Mutating a minibinder against an archaeal thioesterase-like protein

The target is a fluoroacetyl-CoA-specific thioesterase-like domain-containing protein from Archaea.

Target sequence: MYMLEIPEGITYTMTFEVSPGDIEDFLSEYGIDVLSTSRLLHYMALAARELLKKYIPADHTSVGYYFEIYHLKPTTIGERVSITAKLIKIDKYKAEFELTVESGNDIVARARHKRRMISVQELLRRVYGV

Starting minibinder: METPLEKYVKEIEEALDKQMEKVLEAIKNGSKKIKFRLPAPYVPDELNEKIFSKFFGIIAKALFENNRDKGVLYEIEFI

This is the structural model for those sequences.
């Protein structure tokens, strides 16, 4: 497997606006519309995946194998949220990220995340035995 | 028609459902921290989102770690 050299310290920032589809359903029944941690985890994983996508071959992808998230502050519908993924370590096919999530001047969440870069064929073989 | 990915997702969801009774009982008994393991070599990002969406409440901390031979460990702490 051959991978492009990926410089440590690069970042990728994505922004989204909290929408009704992002809200914790349980709390919404009581009129409390806050971004769910599951949706936040989705966006964080997406940011790290998109950062790597620029450098890996088209027949490769990445899969997460470690996620430690601290969801520090609630956000509500209409808030704009920014996620910055920073590549802090790369070792062959493994990449480690530090993620920071902000809304306005507040830190909403922090995370450490690790992804493995793998060919799509190898992933399919490991998951489905094909 | 069911794709291979859809079939894989169903198998993981069934394994999760078997564990959910114990997890929900722990939450009902006041546990703020839960821990479980899925017997799967990898969990795709989209499926991880679905797994976390099954927990109601505000998650203060979440950890998951893939261990190829032991499955995927989940550790979740609520506010």
């Amino acid at each position: 497997m051959y991978m492009l050299e990926i410089p440590e310290g690069i970042t990728y920032t994505m922004t989204f606006e909290v929408s009704p589809g992002d809200i914790e359903d349980f709390l919404s029944e009581y009129g409390i519309d806050v971004l769910s941690t599951s949706r936040l985890l989705h966006y964080m994983a997406l940011a790290a995946r998109e950062l790597l996508k620029k450098y890996i071959p088209a027949d490769h992808t990445s899969v997460g194998y470690y996620f430690e998230i601290y969801h520090l502050k609630p956000t509500t519908i209409g808030e704009r949220v920014s996620i910055t993924a920073k590549l802090i370590k790369i070792d062959k096919y493994k990449a480690e990220f530090e993620l920071t999530v902000e809304s306005g001047n507040d830190i909403v969440a922090r995370a450490r995340h690790k992804r493995r870069m793998i060919s799509v064929q190898e992933l399919l073989r490991r998951v489905y035995g094909v | 028609m069911e794709t291979p990915l859809e079939k894989y997702v169903k198998e993981i969801e069934e394994a999760l459902d078997k564990q959910m009774e114990k997890v929900l009982e722990a939450i009902k008994n006041g546990s703020k921290k839960i821990k479980f393991r899925l017997p799967a070599p990898y969990v795709p990002d989209e499926l991880n989102e679905k797994i976390f969406s099954k927990f109601f409440g505000i998650i203060a901390k979440a950890l998951f770690e893939n261990n190829r031979d032991k499955g995927v460990l989940y550790e979740i702490e609520f506010i």

All structures and outcomes here are computed predictions, and none has been tested at the bench.

The first trial is E49→N, in the binder's second helix. The starting design has no reliable placement on the target, so we cannot say what E49 touches. As a result of E49→N, predicted affinity decreases. The mutation shortens the side chain and removes its charge, but the mutant is not reliably placed either, so no contact explains the loss. The starting design remains the running best.

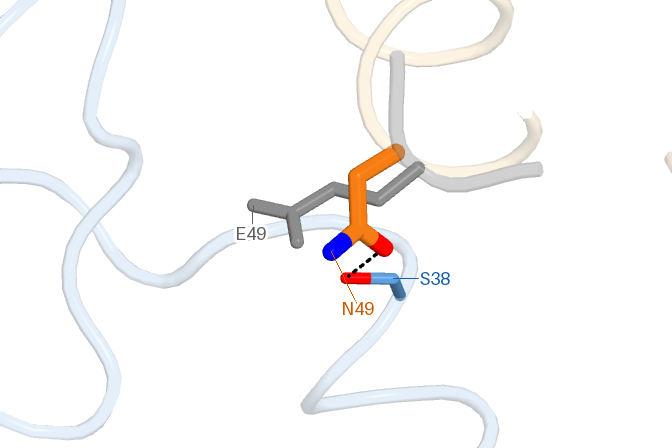
E49→N near target S38, with the old binder laid onto the new pose, the old side chain in gray, the new one in orange and the target's residues in blue. In every panel, a dashed line is a polar contact in that particular model; the discussion ignores those that don't recur across predictions.

Trial 2 is S53→A + F64→I, in the second helix and second strand, where neither old residue has known partners. Basically, the pair pushes predicted binding nowhere. Alanine generally suits a helix and isoleucine a strand, yet the binder still finds no definite position, and neither mutation is kept.

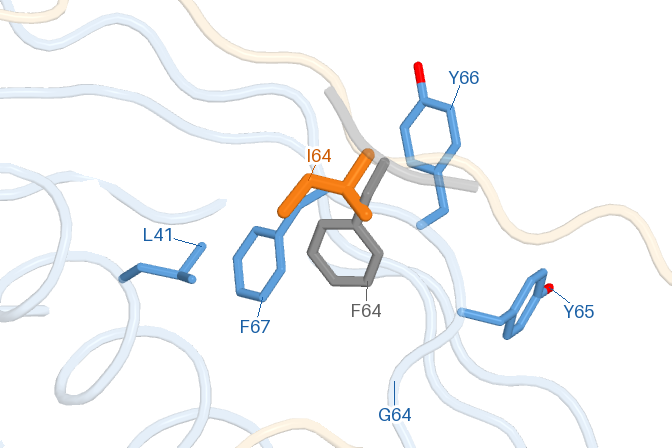
F64→I with target L41, G64, Y65, Y66 and F67.

Trial 3, P4→K + E65→D, puts a positive charge in the first helix and shortens an acid in the second strand, again at positions without assignable contacts. For this pair, predicted binding to the target is lower. The docking stays uncertain. Aspartate is a poor strand former, which could contribute, but the two effects cannot be separated.

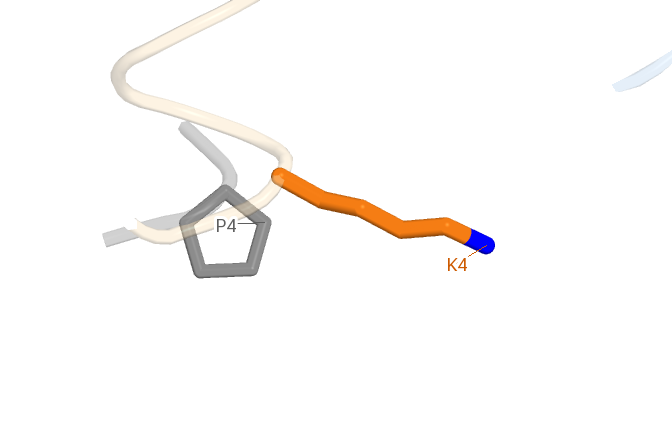
P4→K, with the old binder laid onto the new pose and no target residue near enough to draw.

Trial 4 is Y42→R + F52→Y, replacing a loop aromatic and adding a hydroxyl to a ring in the second helix. What either old ring touches is unresolved. As a result of these mutations, predicted affinity decreases. Both make the surface more polar, though without a credible complex I cannot tie that to the outcome.

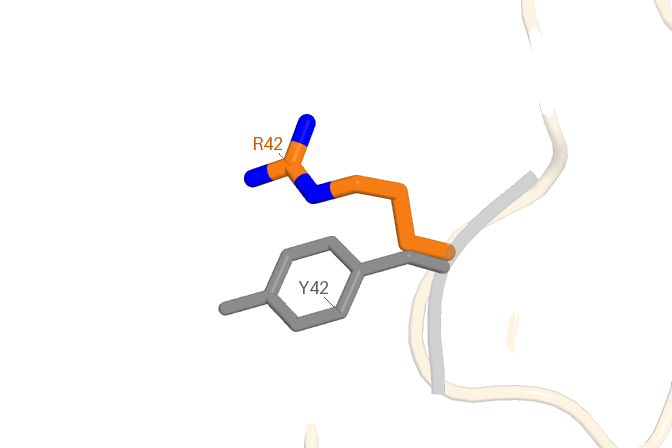
Y42→R, with the old binder laid onto the new pose and no target residue within drawing range.

Trial 5, Y42→Q + K61→I, exchanges the same tyrosine for an amide and makes a lysine in the second strand hydrophobic, with no established contacts for either. Basically, this pushes predicted binding downward, and the placement is still unreliable. Both pairs that remove Y42 have lost ground, which hints that the ring is useful, although the accompanying mutations could be responsible.

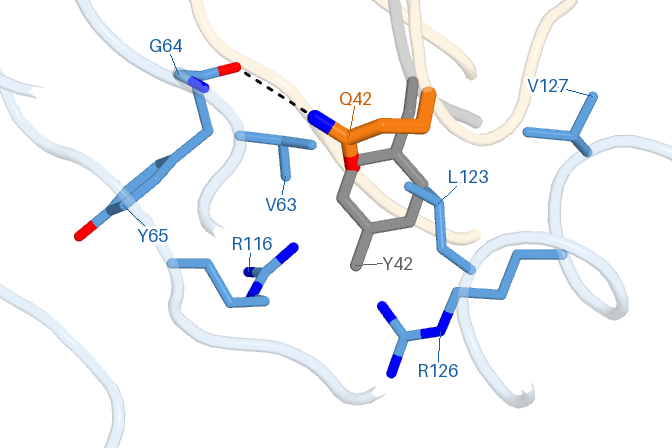
Y42→Q with target V63, G64, Y65, R116, L123, R126 and V127.

Trial 6 is F64→P, at the strand phenylalanine whose partners we still cannot name. For F64→P, predicted binding to the target is lower, and no convincing complex appears. Proline has no backbone NH to donate and restricts the chain's geometry, so it may disrupt the strand.

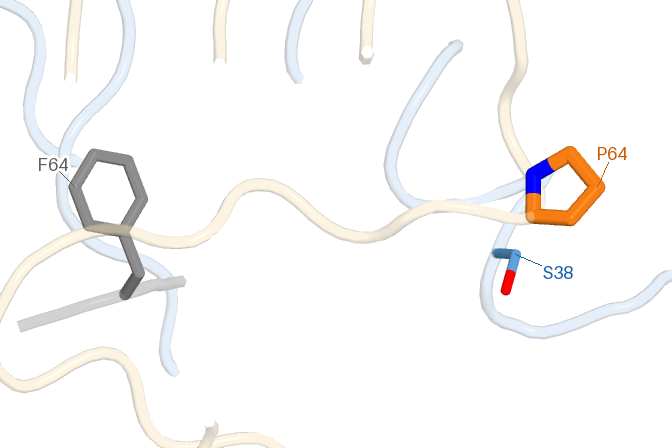
F64→P near target S38, with the old binder laid onto the new pose.

Trial 7, I58→P + I59→L, alters neighboring isoleucines in the loop before the second strand, both without defined contacts. As a result of the pair, predicted affinity decreases. The docking is again too uncertain to show why. The running best is still the starting design.

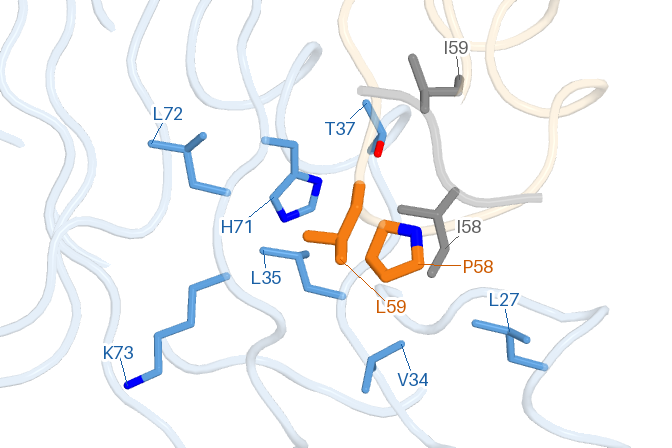
I58→P + I59→L with target L27, V34, L35, T37, H71, L72 and K73, the old binder laid onto the new pose.

Trial 8 is F56→W + F64→I, enlarging a ring in that loop and putting a branched side chain in the strand. Neither phenylalanine has a known partner. Basically, this pushes predicted binding sharply upward, and the binder now takes up a well-defined position. W56 lies against target F26. I64 nestles against target L41 and F67, and its backbone hydrogen-bonds to that of F67, pairing a binder strand with a target strand. The larger ring and the strand-favoring isoleucine plausibly help seat the binder together. F64→I brought no gain alongside S53→A, but F56→W has not been tried alone, so neither gets sole credit. Both enter the running best.

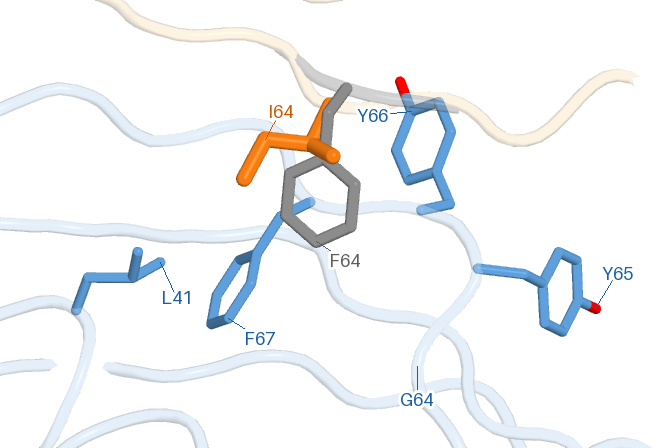
F64→I beside target L41, G64, Y65, Y66 and F67.

Trial 9 is F55→L, at a loop residue that only grazes target E24 and F26. For F55→L, predicted binding to the target is higher. Leucine brushes the same residues just as lightly, so the contacts do not explain the gain. Perhaps the smaller side chain sits more comfortably beside the binder's W56. L55 is carried forward.

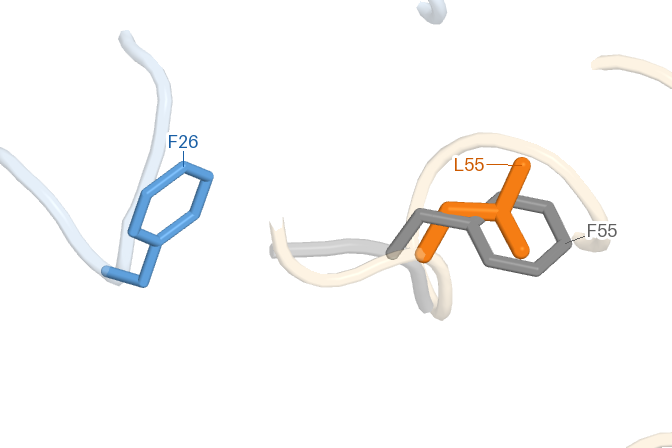
F55→L with target F26.

Trial 10, I59→S, replaces a loop isoleucine that rests on target T37. As a result of I59→S, predicted affinity decreases steeply. The serine instead touches target Y70 and hydrogen-bonds to the backbone of target H71, and the changes spread. Binder D45 gains a hydrogen bond to the backbone of target G64, and binder K61 now leans on target E68. However, binder Y42 leaves target V127, D45 leaves target A45, and binder A60 loses its backbone pairing with H71. I infer that the isoleucine's fit against T37 helps hold the binder in position, and that the new contacts do not make up for the shift. I59 stays.

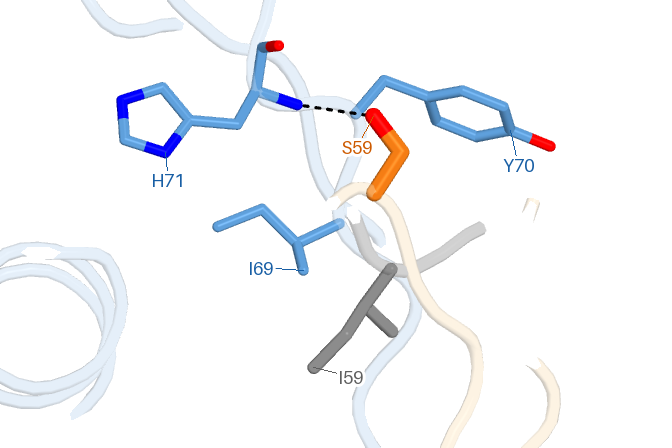
I59→S with target I69, Y70 and H71, the old binder laid onto the new pose.

Trial 11 is Y8→A + E49→L. In the first helix, Y8 lies against target V127 and Y128. E49 sits against target S38 and H42, forms a salt bridge with R39 and hydrogen-bonds to H42. Basically, the pair pushes predicted binding far downward, and the binder no longer has a dependable placement. Alanine cannot cover the surface a tyrosine does, and leucine can make neither of glutamate's polar interactions. Either loss could be decisive, and both original residues are retained.

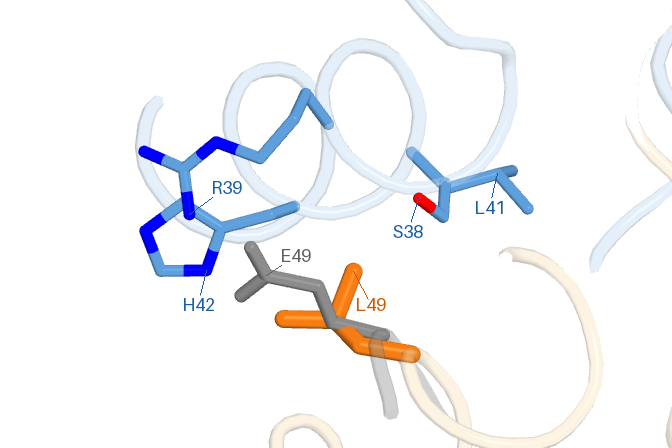
E49→L with target S38, R39, L41 and H42.

Trial 12 is A60→K, in the second strand, where alanine makes a backbone-to-backbone hydrogen bond with target H71. For A60→K, predicted binding to the target is higher. Lysine keeps that bond and adds no contact. Its charge may suit the surroundings, or it may help the binder's own fold, but the interface does not tell us. K60 joins the running best.

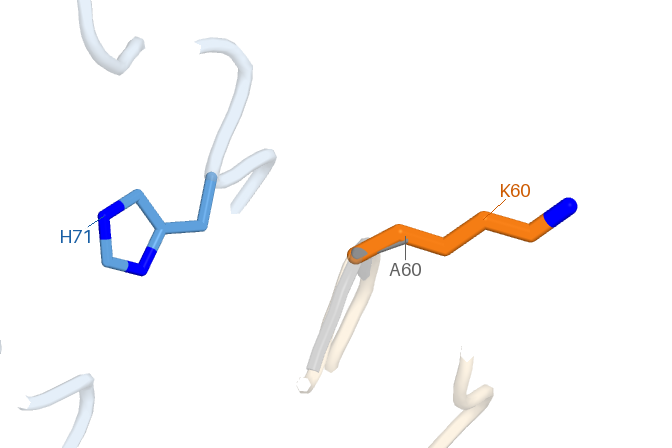
A60→K with target H71.

Trial 13, I79→Y, changes the binder's C-terminal residue, which has no persistent contact with the target. As a result of I79→Y, predicted affinity roughly holds. The tyrosine does reach the backbone of target H71 with a hydrogen bond. A bond made from a potentially mobile chain end, in competition with water, may be worth little. The running best is unchanged.

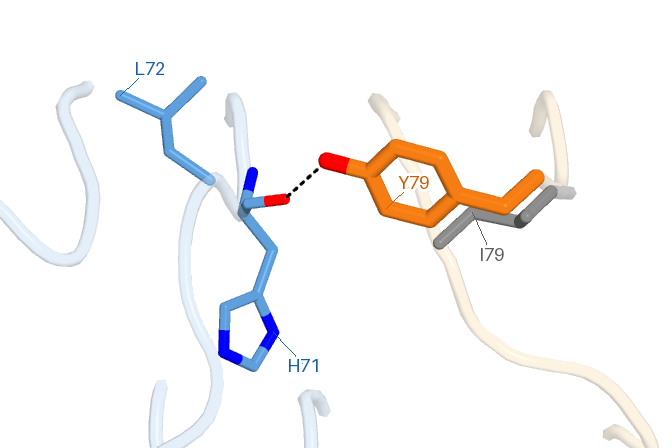
I79→Y with target H71 and L72.

Trial 14 is L5→E + L63→V. L5, in the first helix, has no lasting hold on the target, while L63, in the second strand, lies across target Y66 and E68. Basically, this pushes predicted binding upward. E5 now rests against target Y128, and V63 keeps the leucine's partners. The added contact could help, as could valine's preference for strands, and the trial does not distinguish them. Both are carried forward.

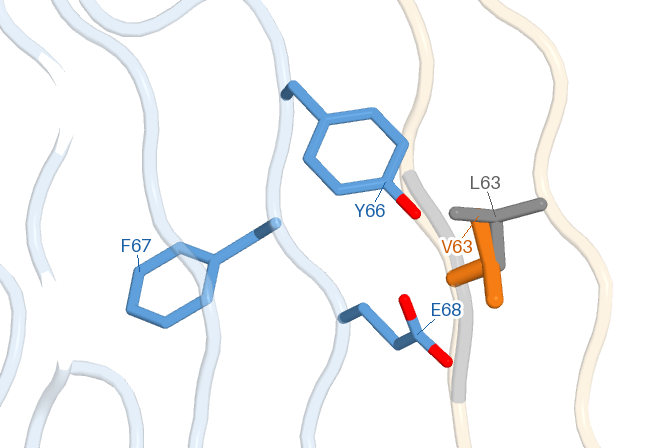
L63→V with target Y66, F67 and E68.

Trial 15 is K60→M, at the lysine whose backbone pairs with target H71. For K60→M, predicted binding to the target is much lower. Methionine makes the same backbone bond, as alanine did, so the contacts cannot account for the differences. Length alone is unlikely to be lysine's advantage, since methionine is also long. My inference is that this position favors charge and tolerates a large hydrophobic group poorly. K60 stays.

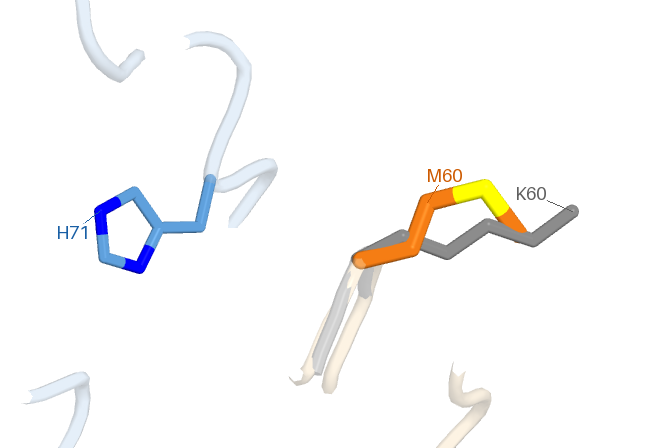
K60→M with target H71.

Trial 16 is N66→S + I79→Y. Binder N66, in the second strand, touches target Y65 and pairs with its backbone, while I79 has no regular partner. As a result of the pair, predicted affinity increases. S66 preserves both interactions with Y65, and Y79 again hydrogen-bonds to the backbone of target H71. Since I79→Y made little difference on an earlier background, the serine or the combination is the likelier source. Serine may fit the strand more easily, though its contacts reveal no advantage. Both mutations are kept.

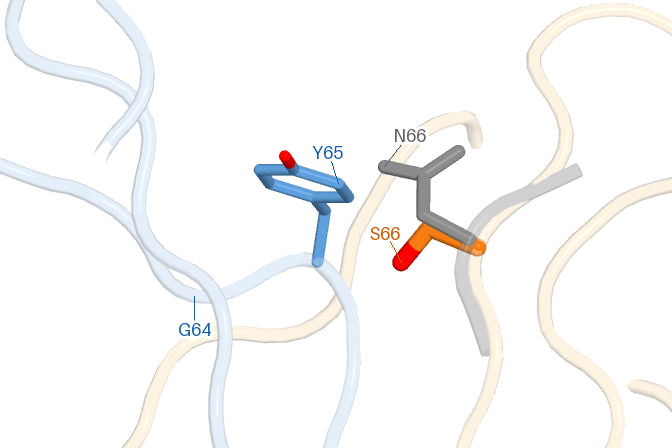
N66→S with target G64 and Y65.

That design is the best overall, carrying L5→E + F55→L + F56→W + A60→K + L63→V + F64→I + N66→S + I79→Y. Its modelled interface is well defined, and it is predicted to bind far better than the starting design.

Final minibinder: METPEEKYVKEIEEALDKQMEKVLEAIKNGSKKIKFRLPAPYVPDELNEKIFSKLWGIIKKAVIESNRDKGVLYEIEFY

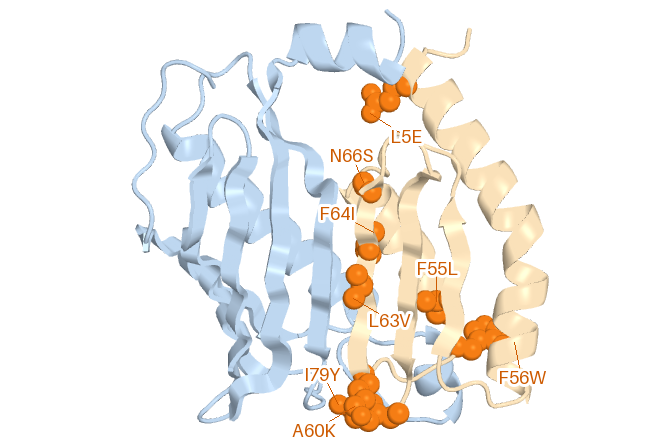
The whole final complex, with the target in pale blue, the binder in pale orange and the side chains that differ from the start as orange spheres.

The predictions favor a binder that lays a strand along the target's strand from Y65 to H71. Binder K60, A62, I64 and S66 pair through their backbones with target H71, I69, F67 and Y65, respectively. Branched hydrophobic residues suit binder positions 63 and 64, with V63 against target Y66 and E68, and I64 against F67. Lysine is the best residue tried at position 60, and binder K61 supplies a salt bridge to target E68 and a hydrogen bond to Y70.

Around that strand, the models favor hydrophobic cover and complementary charge. Binder I59 covers target T37, and F52 covers S38 and L41. Binder Y8 and Y42 lie against target V127, with Y42 also reaching V63 and L123 and hydrogen-bonding to Y128, which binder P4, E5 and Y8 also touch. Acids on the second helix meet the target's arginines, D45 pairing with R49 and R115, and E49 with R39. In the loop, the favored design has leucine at 55 and tryptophan at 56, although the tryptophan's contact with target F26 is not a clear feature of the final model.

The predictions argue against proline in the pairing strand, serine at 59, methionine at 60, and stripping away the Y8 ring and E49 charge together. They also give little reason to chase an extra hydrogen bond, especially when it costs the packing and backbone pairing that appear to keep the binder seated.